# Minibinder substitutions against 6,7-dimethyl-8-ribityllumazine synthase

The target is bacterial 6,7-dimethyl-8-ribityllumazine synthase.

Target sequence: MKQIAIILSEFNTKVTDGLLLGCKNALFERGVNDSEIKLLKVPGAFELPAAANQLTQLPDIKAVIVLGAIIKGETDHYTYICQAVSYGLMKVTLNSSIPVLFGVLTCPTFELAFNRSEPDDDNNKGYEVGIAAMDMLGI

Starting binder sequence: MEKFLKKAAQFDDTTSMWLTALGAAYLDYKESGGSEEIKKEIEAILKYIIAMAKFAGNEKALSYAEEIYDMAINDFDAFSNHMD

Modelled complex:
């Protein structure tokens, strides 16, 4: 049995918890059950690339979905963090034989990020990447 | 680089992240003094973006990624001016 891995950043949990719920809804709608999901939590967005790198190398993982939020104004280093996380994830993706889904919001405000994590499947970024993962898997 | 990142932000969230990664790779290329390995990585990133834009039917992202990929392959000075 191969699992779908979800890596969840715990920085901005009001946003990222909504992304997780949306992502799980998408997977459940496509026939994935809870036992087929491996959830790994990390402290923040900066930890996402290393965690993804570890999971993409496991033989029992068929896709890795990365969920997080980087909000401008939390630090003067917003652009740097967005670049470091995106480039780190891209390096993992280019070296991965399985799909890696970028479910990381990079938003100028908390309100914009929260809006993309609400229970509205058409607007929830987590739901969007969950559907994309299933599409890439051919299911 | 500021101009490129502003352009990248005009795309959907996922494409914007991919283009942000491209920007970071280009900065790494410049700091390396023109590393051929990083130049190949830039090309791989663009091919990935093109493939994913095709898969998703994202015509706006596809058109842009194809344009800058063509520059990267056929006129790297134009590509560099675009990224700077």
């Amino acid at each position: 049995m191969k699992q779908i891995a979800i890596i969840l950043s715990e920085f901005n949990t009001k946003v990222t918890d909504g992304l997780l719920l949306g992502c799980k809804n998408a997977l459940f709608e496509r026939g994935v059950n809870d036992s087929e999901i491996k959830l790994l939590k990390v402290p923040g967005a900066f930890e996402l690339p290393a965690a993804a790198n570890q999971l993409t190398q496991l033989p029992d993982i068929k896709a890795v979905i990365v969920l997080g939020a980087i909000i401008k104004g939390e630090t003067d280093h917003y652009t740097y963090i967005c670049q470091a996380v995106s480039y780190g994830l891209m390096k993992v993706t280019l070296n991965s034989s399985i799909p890696v889904l970028f479910g990381v919001l990079t938003c100028p405000t908390f309100e914009l990020a929260f809006n993309r994590s609400e229970p509205d499947d058409d607007n929830n970024k987590g739901y969007e990447v969950g559907i994309a993962a299933m599409d890439m898997l051919g299911i | 680089m500021e101009k490129f990142l502003k352009k990248a932000a005009q795309f959907d969230d996922t494409t914007s992240m991919w283009l942000t990664a491209l920007g970071a790779a280009y900065l790494d290329y410049k700091e390396s003094g023109g590393s051929e390995e990083i130049k190949k990585e830039i090309e791989a990133i663009l091919k990935y973006i093109i493939a994913m834009a095709k898969f998703a039917g994202n015509e706006k992202a596809l058109s842009y990624a194809e344009e800058i990929y063509d520059m990267a392959i056929n006129d790297f000075d134009a590509f560099s001016n675009h990224m700077d």

All structures and binding effects here are computed, not measured, and may be mistaken.

## Candidate 1: L to Y at position 5, A to M at 21, E to F at 41, F to H at 55

According to the structural model, these substitutions greatly decrease binding, and the binder cannot be reliably placed. In the starting design, binder A21 sits against target S86 and M90, where methionine may not fit. Binder E41 hydrogen-bonds to target Y87 and forms a salt bridge with K91, neither of which a phenylalanine side chain can do. The starting design remains the working design.

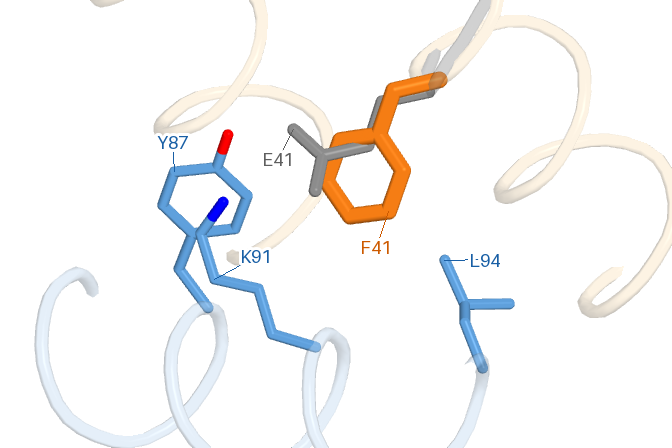
E to F at position 41, overlaid on the earlier pose near target Y87, K91 and L94, with the old side chain gray, the new one orange and target residues blue. In every panel, a dashed line is a polar contact in that particular model; the text counts only contacts that most of the models share.

## Candidate 2: M to F at position 17, F to Y at 55, I to L at 68

There is reason to expect that these substitutions make binding stronger. On binder helix 2, M17 lies against target S86, F102 and V104; F17 keeps these and also reaches V85, L89 and T106. The ring plausibly fills this largely hydrophobic patch better.

On helix 3, Y55 keeps the packing against target D135 and M136, adds A132 and hydrogen-bonds to D135. Position 68 makes no lasting target contact either way. Elsewhere, binder D13 gains a salt bridge with target K125 but nears the like-charged E128, binder D28 gains a hydrogen bond to target Y87, and binder Y48 loses target L94. No substitution can be credited alone, and all three enter the working design.

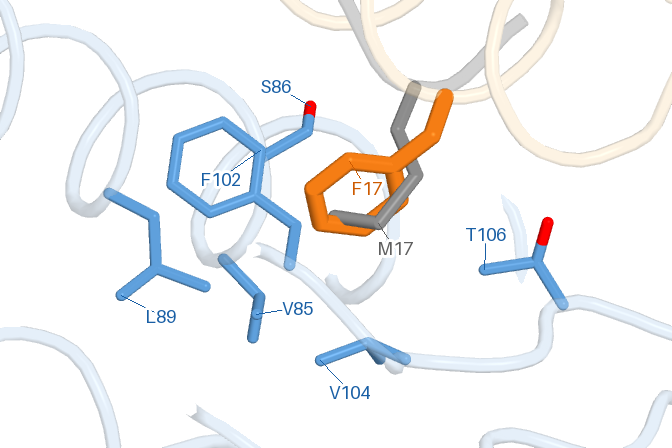
M to F at position 17, among target V85, S86, L89, F102, V104 and T106.

## Candidate 3: F to S at position 17, A to S at 21, G to T at 23, D to Y at 28

What this set produces is much weaker predicted binding. Binder S17 only grazes target S86, F102 and V104, and the lost ring is the likeliest cause. Binder Y28 still rests on target Y87 but without the hydrogen bond, and binder Y55 loses target M136. Binder S21 keeps its contacts and adds target Y87, while binder T23 gains a hydrogen bond to target Q83, but these evidently do not compensate.

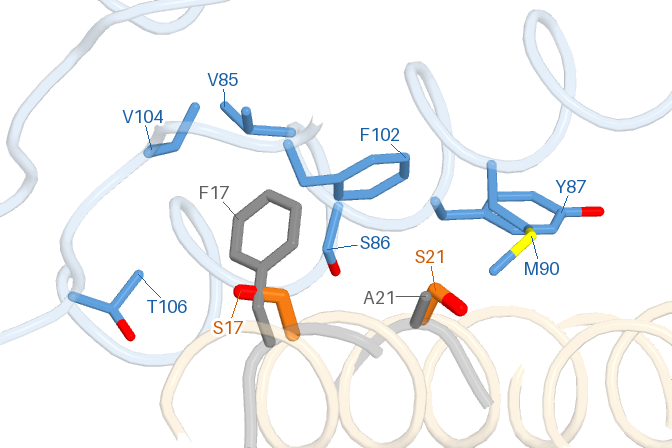
F to S at position 17 and A to S at 21, near target S86, Y87, M90, F102 and V104.

## Candidate 4: F to T at position 17, A to K at 25, A to L at 44

The model predicts a sharp decrease in binding and gives no dependable complex. Threonine is probably too short to cover the patch under binder F17. Binder A25 and A44 lie against target Y87 and L94 respectively, where longer side chains may be crowded.

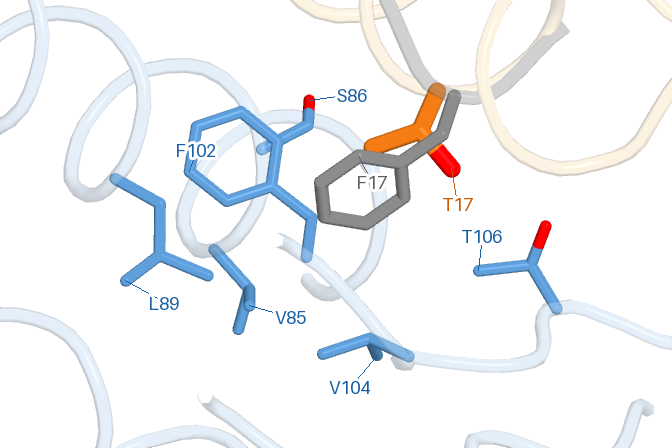
F to T at position 17, overlaid on the earlier pose near target V85, L89, F102 and V104.

## Candidate 5: F to L at position 17, T to D at 20, A to M at 24, Y to E at 48

These substitutions are expected to make binding far weaker, and the new contacts are uncertain. Leucine keeps position 17 hydrophobic but lacks the flat ring. Acids replace binder T20, which rests on target C82 and Q83, and binder Y48, which rests on target M90 and T93. Burying those charges could be costly.

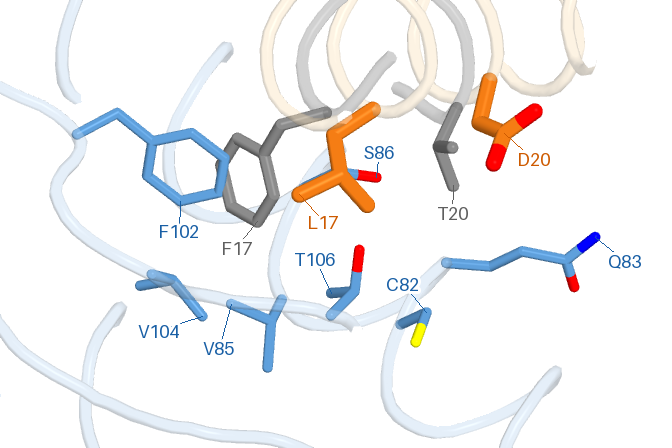
F to L at position 17 and T to D at 20, near target C82, Q83, S86 and F102.

## Candidate 6: T to L at position 20, A to F at 21, I to M at 45, Y to F at 55

The computed result is much weaker binding, with no settled arrangement of the chains. Binder T20 and A21 face the target helix carrying C82 and S86, so enlarging both may push the helices apart. Binder F55 also lacks the hydroxyl that bonds to target D135.

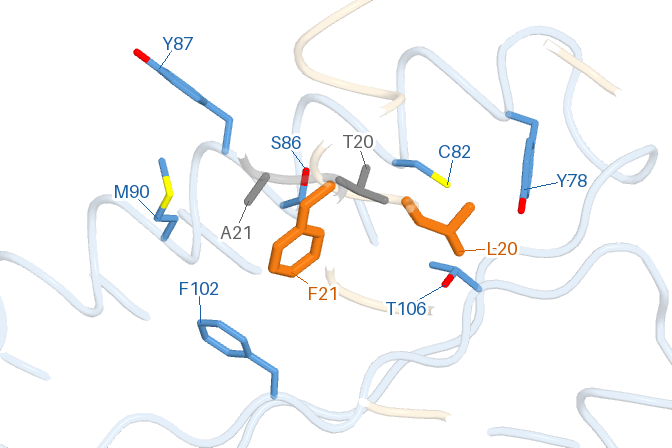
A to F at position 21 and T to L at 20, near target C82, S86, Y87 and M90.

## Candidate 7: T to I at position 14, A to I at 21, Y to F at 55

According to the model, this combination strongly decreases binding and leaves the pose unresolved. Binder T14 hydrogen-bonds to target K125 and E128, which an isoleucine side chain cannot do, and position 21 again gains bulk. The starting design binds in the model with F55, so that reversion alone seems an unlikely explanation.

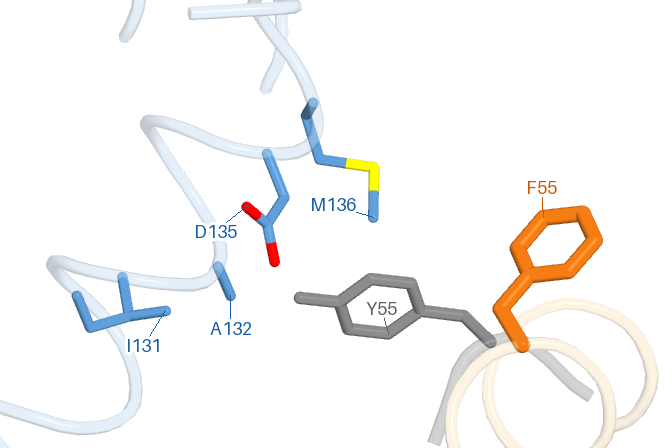
Y to F at position 55, overlaid on the earlier pose near target I131, A132, D135 and M136.

## Candidate 8: A to D at position 21, L to E at 27, E to I at 41

There is reason to expect far weaker binding, and no trustworthy pose emerges. Binder D21 would put a charge beside target M90, and binder I41 cannot keep the hydrogen bond to target Y87. Binder L27 only brushes target Q83, so its replacement probably matters less.

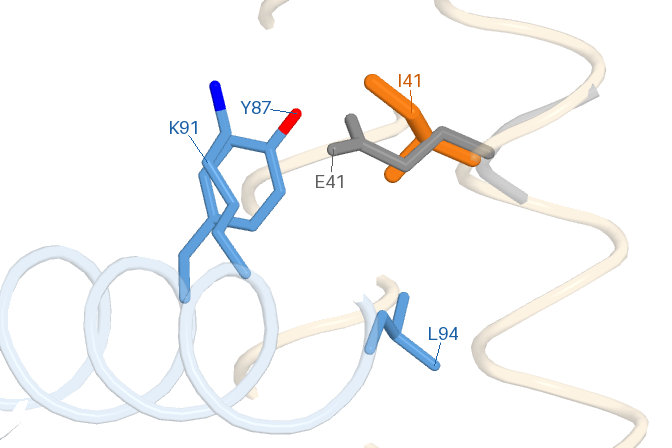
E to I at position 41, overlaid on the earlier pose near target Y87, K91 and L94.

## Candidate 9: T to L at position 14, F to Y at 17, I to T at 38, Y to F at 48

What these substitutions produce is a large predicted loss of binding, without a reliable structure. Binder Y17 keeps the ring but may bury its hydroxyl without a partner. Leucine at 14 also removes the side-chain hydroxyl facing target K125 and E128.

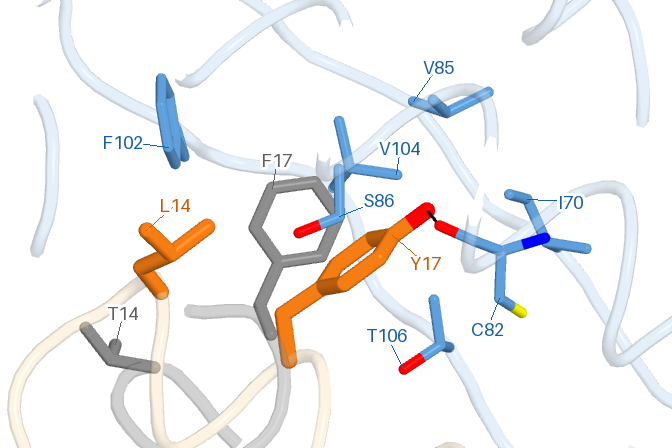
F to Y at position 17 and T to L at 14, near target V85, F102, V104 and T106.

## Candidate 10: F to R at position 17, G to L at 23, I to T at 45

The model has binding decreasing steeply and cannot dock the binder with confidence. Binder R17 would bring a charge into the hydrophobic patch around target F102. Binder T45 offers less nonpolar surface than isoleucine does to target M90.

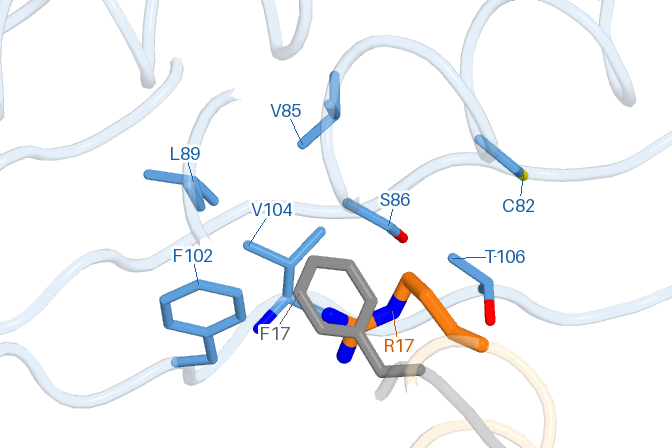
F to R at position 17, near target V85, L89, F102 and V104.

## Candidate 11: F to I at position 17, A to K at 21, I to L at 38

Binding is expected to become much weaker, and the binder's placement is unclear. Branched isoleucine may not match the reach of binder F17, while lysine at 21 brings both length and charge against target S86 and M90.

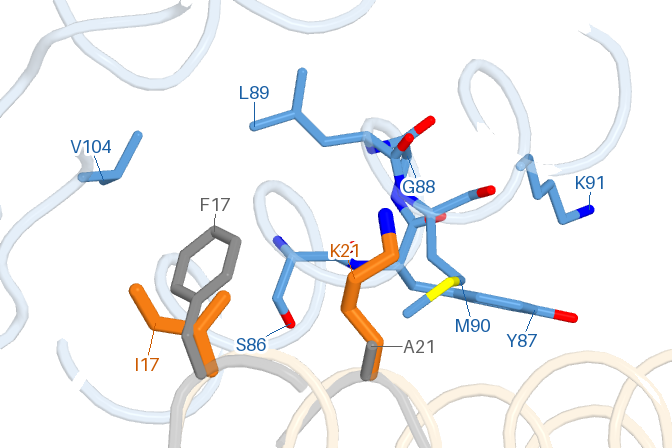
F to I at position 17 and A to K at 21, overlaid on the earlier pose near target S86, L89 and M90.

## Candidate 12: A to M at position 24, L to R at 27, Y to H at 48

This set produces weaker predicted binding. Binder M24 keeps alanine's contacts with target Q83 and Y87, and binder R27 no longer grazes Q83. Binder H48 retains target M90 but loses T93. Binder T20 also loses target C82, while binder D13 stops packing against target K125 and moves away from E128. Thinner packing may account for the decline.

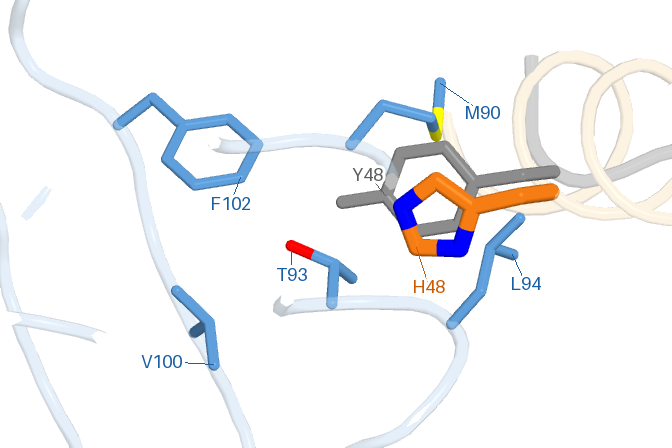
Y to H at position 48, near target M90, T93 and L94.

## Candidate 13: L to V at position 5, F to Y at 17, Y to M at 48, Y to E at 55

According to the structural model, binding decreases greatly, with no credible complex. The hydroxyl of binder Y17 may again be unwelcome. Binder E55 would replace a hydrogen-bond donor with a negative charge beside target D135, inviting repulsion.

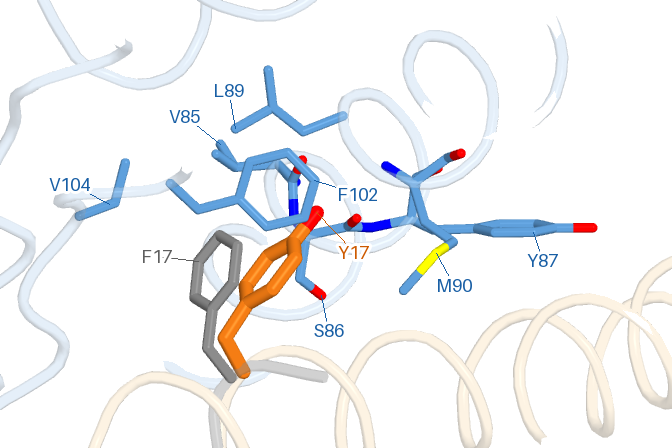
F to Y at position 17, overlaid on the earlier pose near target V85, L89, F102 and V104.

## Candidate 14: T to R at position 14, A to L at 24, E to A at 41, Y to S at 55

There is reason to expect much weaker binding, and the interface is left undefined. Binder A41 cannot hydrogen-bond to target Y87, and binder S55 is probably too short to span target A132, D135 and M136. Binder R14 would approach the like-charged target K125.

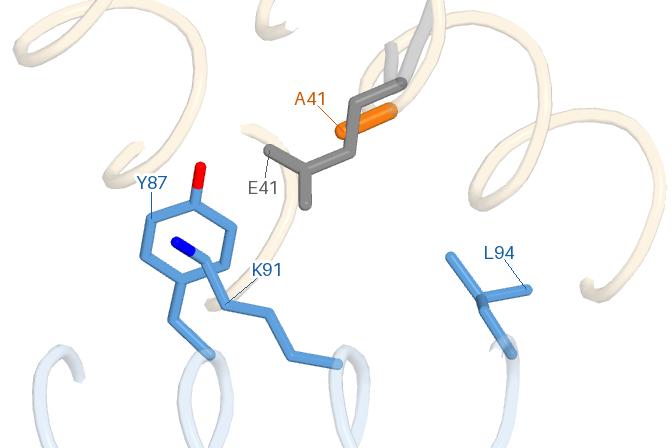
E to A at position 41, overlaid on the earlier pose near target Y87, K91 and L94.

## Candidate 15: D to E at position 13, F to M at 17, I to P at 45

The predicted effect is far weaker binding, with no well-defined pose. The starting design accommodates M17, so suspicion falls on the other substitutions. Proline at 45 may distort binder helix 3 where it meets target M90, and the longer binder E13 may disturb the salt bridges to target R116 and K125.

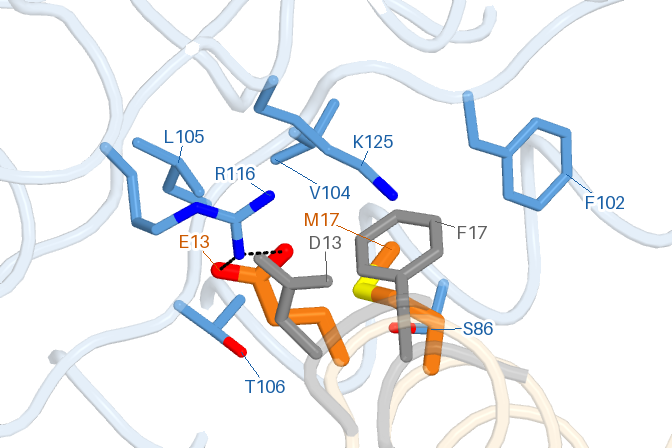
F to M at position 17 and D to E at 13, near target F102, V104, R116 and K125.

## Candidate 16: W to M at position 18, D to E at 28, E to Q at 43, K to Q at 47

According to the model, these substitutions increase binding. Binder M18 lies against target M90 and F102, as tryptophan does before it. Binder E28 still rests on target Y87 but loses the hydrogen bond, and positions 43 and 47 stay clear of the target. The contacts do not explain the gain. All four substitutions enter the working design.

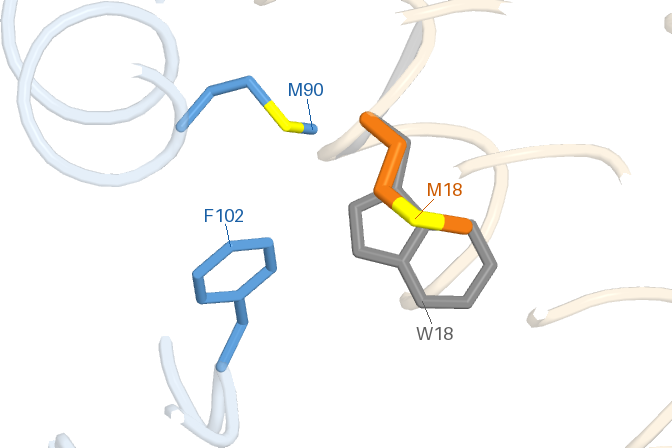
W to M at position 18, beside target M90 and F102.

## Candidate 17: D to E at position 13, F to G at 17, M to I at 18, E to V at 41

These substitutions are expected to make binding much weaker, and no reliable pose is found. Glycine removes the side chain at 17 and may destabilize binder helix 2. Binder V41 can form neither the hydrogen bond to target Y87 nor the salt bridge with K91.

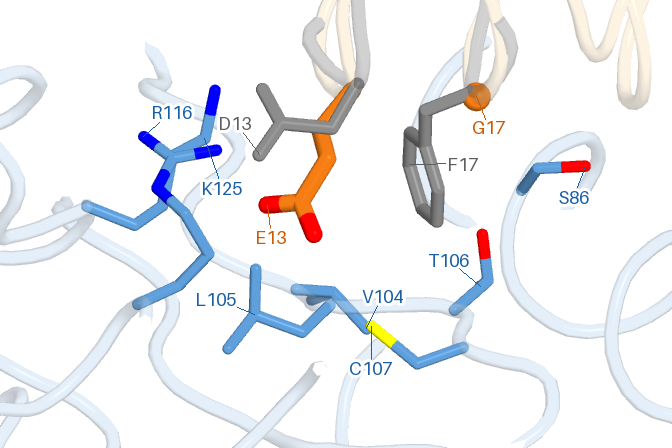
F to G at position 17 and D to E at 13, overlaid on the earlier pose near target V104, T106, R116 and K125.

## The final design

Candidate 16 is the best overall. It carries its own four substitutions and the three from candidate 2, with a confidently modelled interface and stronger predicted binding than the start.

Final binder sequence: MEKFLKKAAQFDDTTSFMLTALGAAYLEYKESGGSEEIKKEIQAILQYIIAMAKYAGNEKALSYAEELYDMAINDFDAFSNHMD

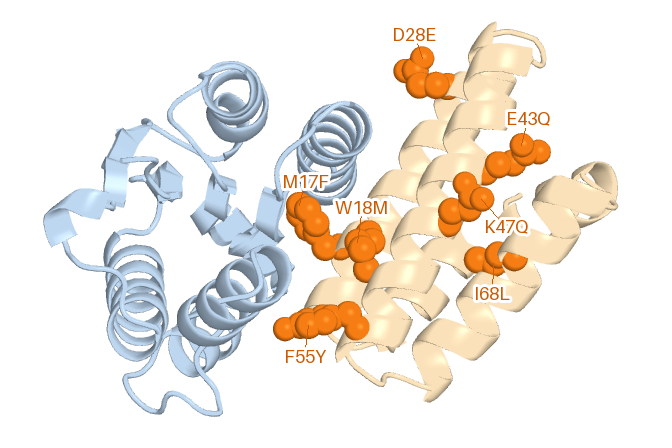
The final complex, with the target pale blue, the binder pale orange and side chains that differ from the start as orange spheres.

## What the target wants

Binder helices 2 and 3 carry the interface. Since every candidate combines substitutions, preferences at single positions are inferences.

The predictions favor phenylalanine at binder position 17, covering the target patch around V85, L89, F102 and V104. Binder M18, I45 and Y48 supply further nonpolar surface around target M90. Small residues at 20, 21, 24 and 25 appear to let helix 2 lie close to the target helix, although 24 can hold methionine without losing its contacts.

Around this core, the predictions favor matched polar groups: binder D13 for target R116 and K125, binder T14 for target K125 and E128, binder E41 for target Y87 and K91, and binder Y55 for target D135.

They disfavor candidates that replace F17, put bulk or charge at 21, make 14 or 41 nonpolar, place an acid at 55, or put proline in helix 3.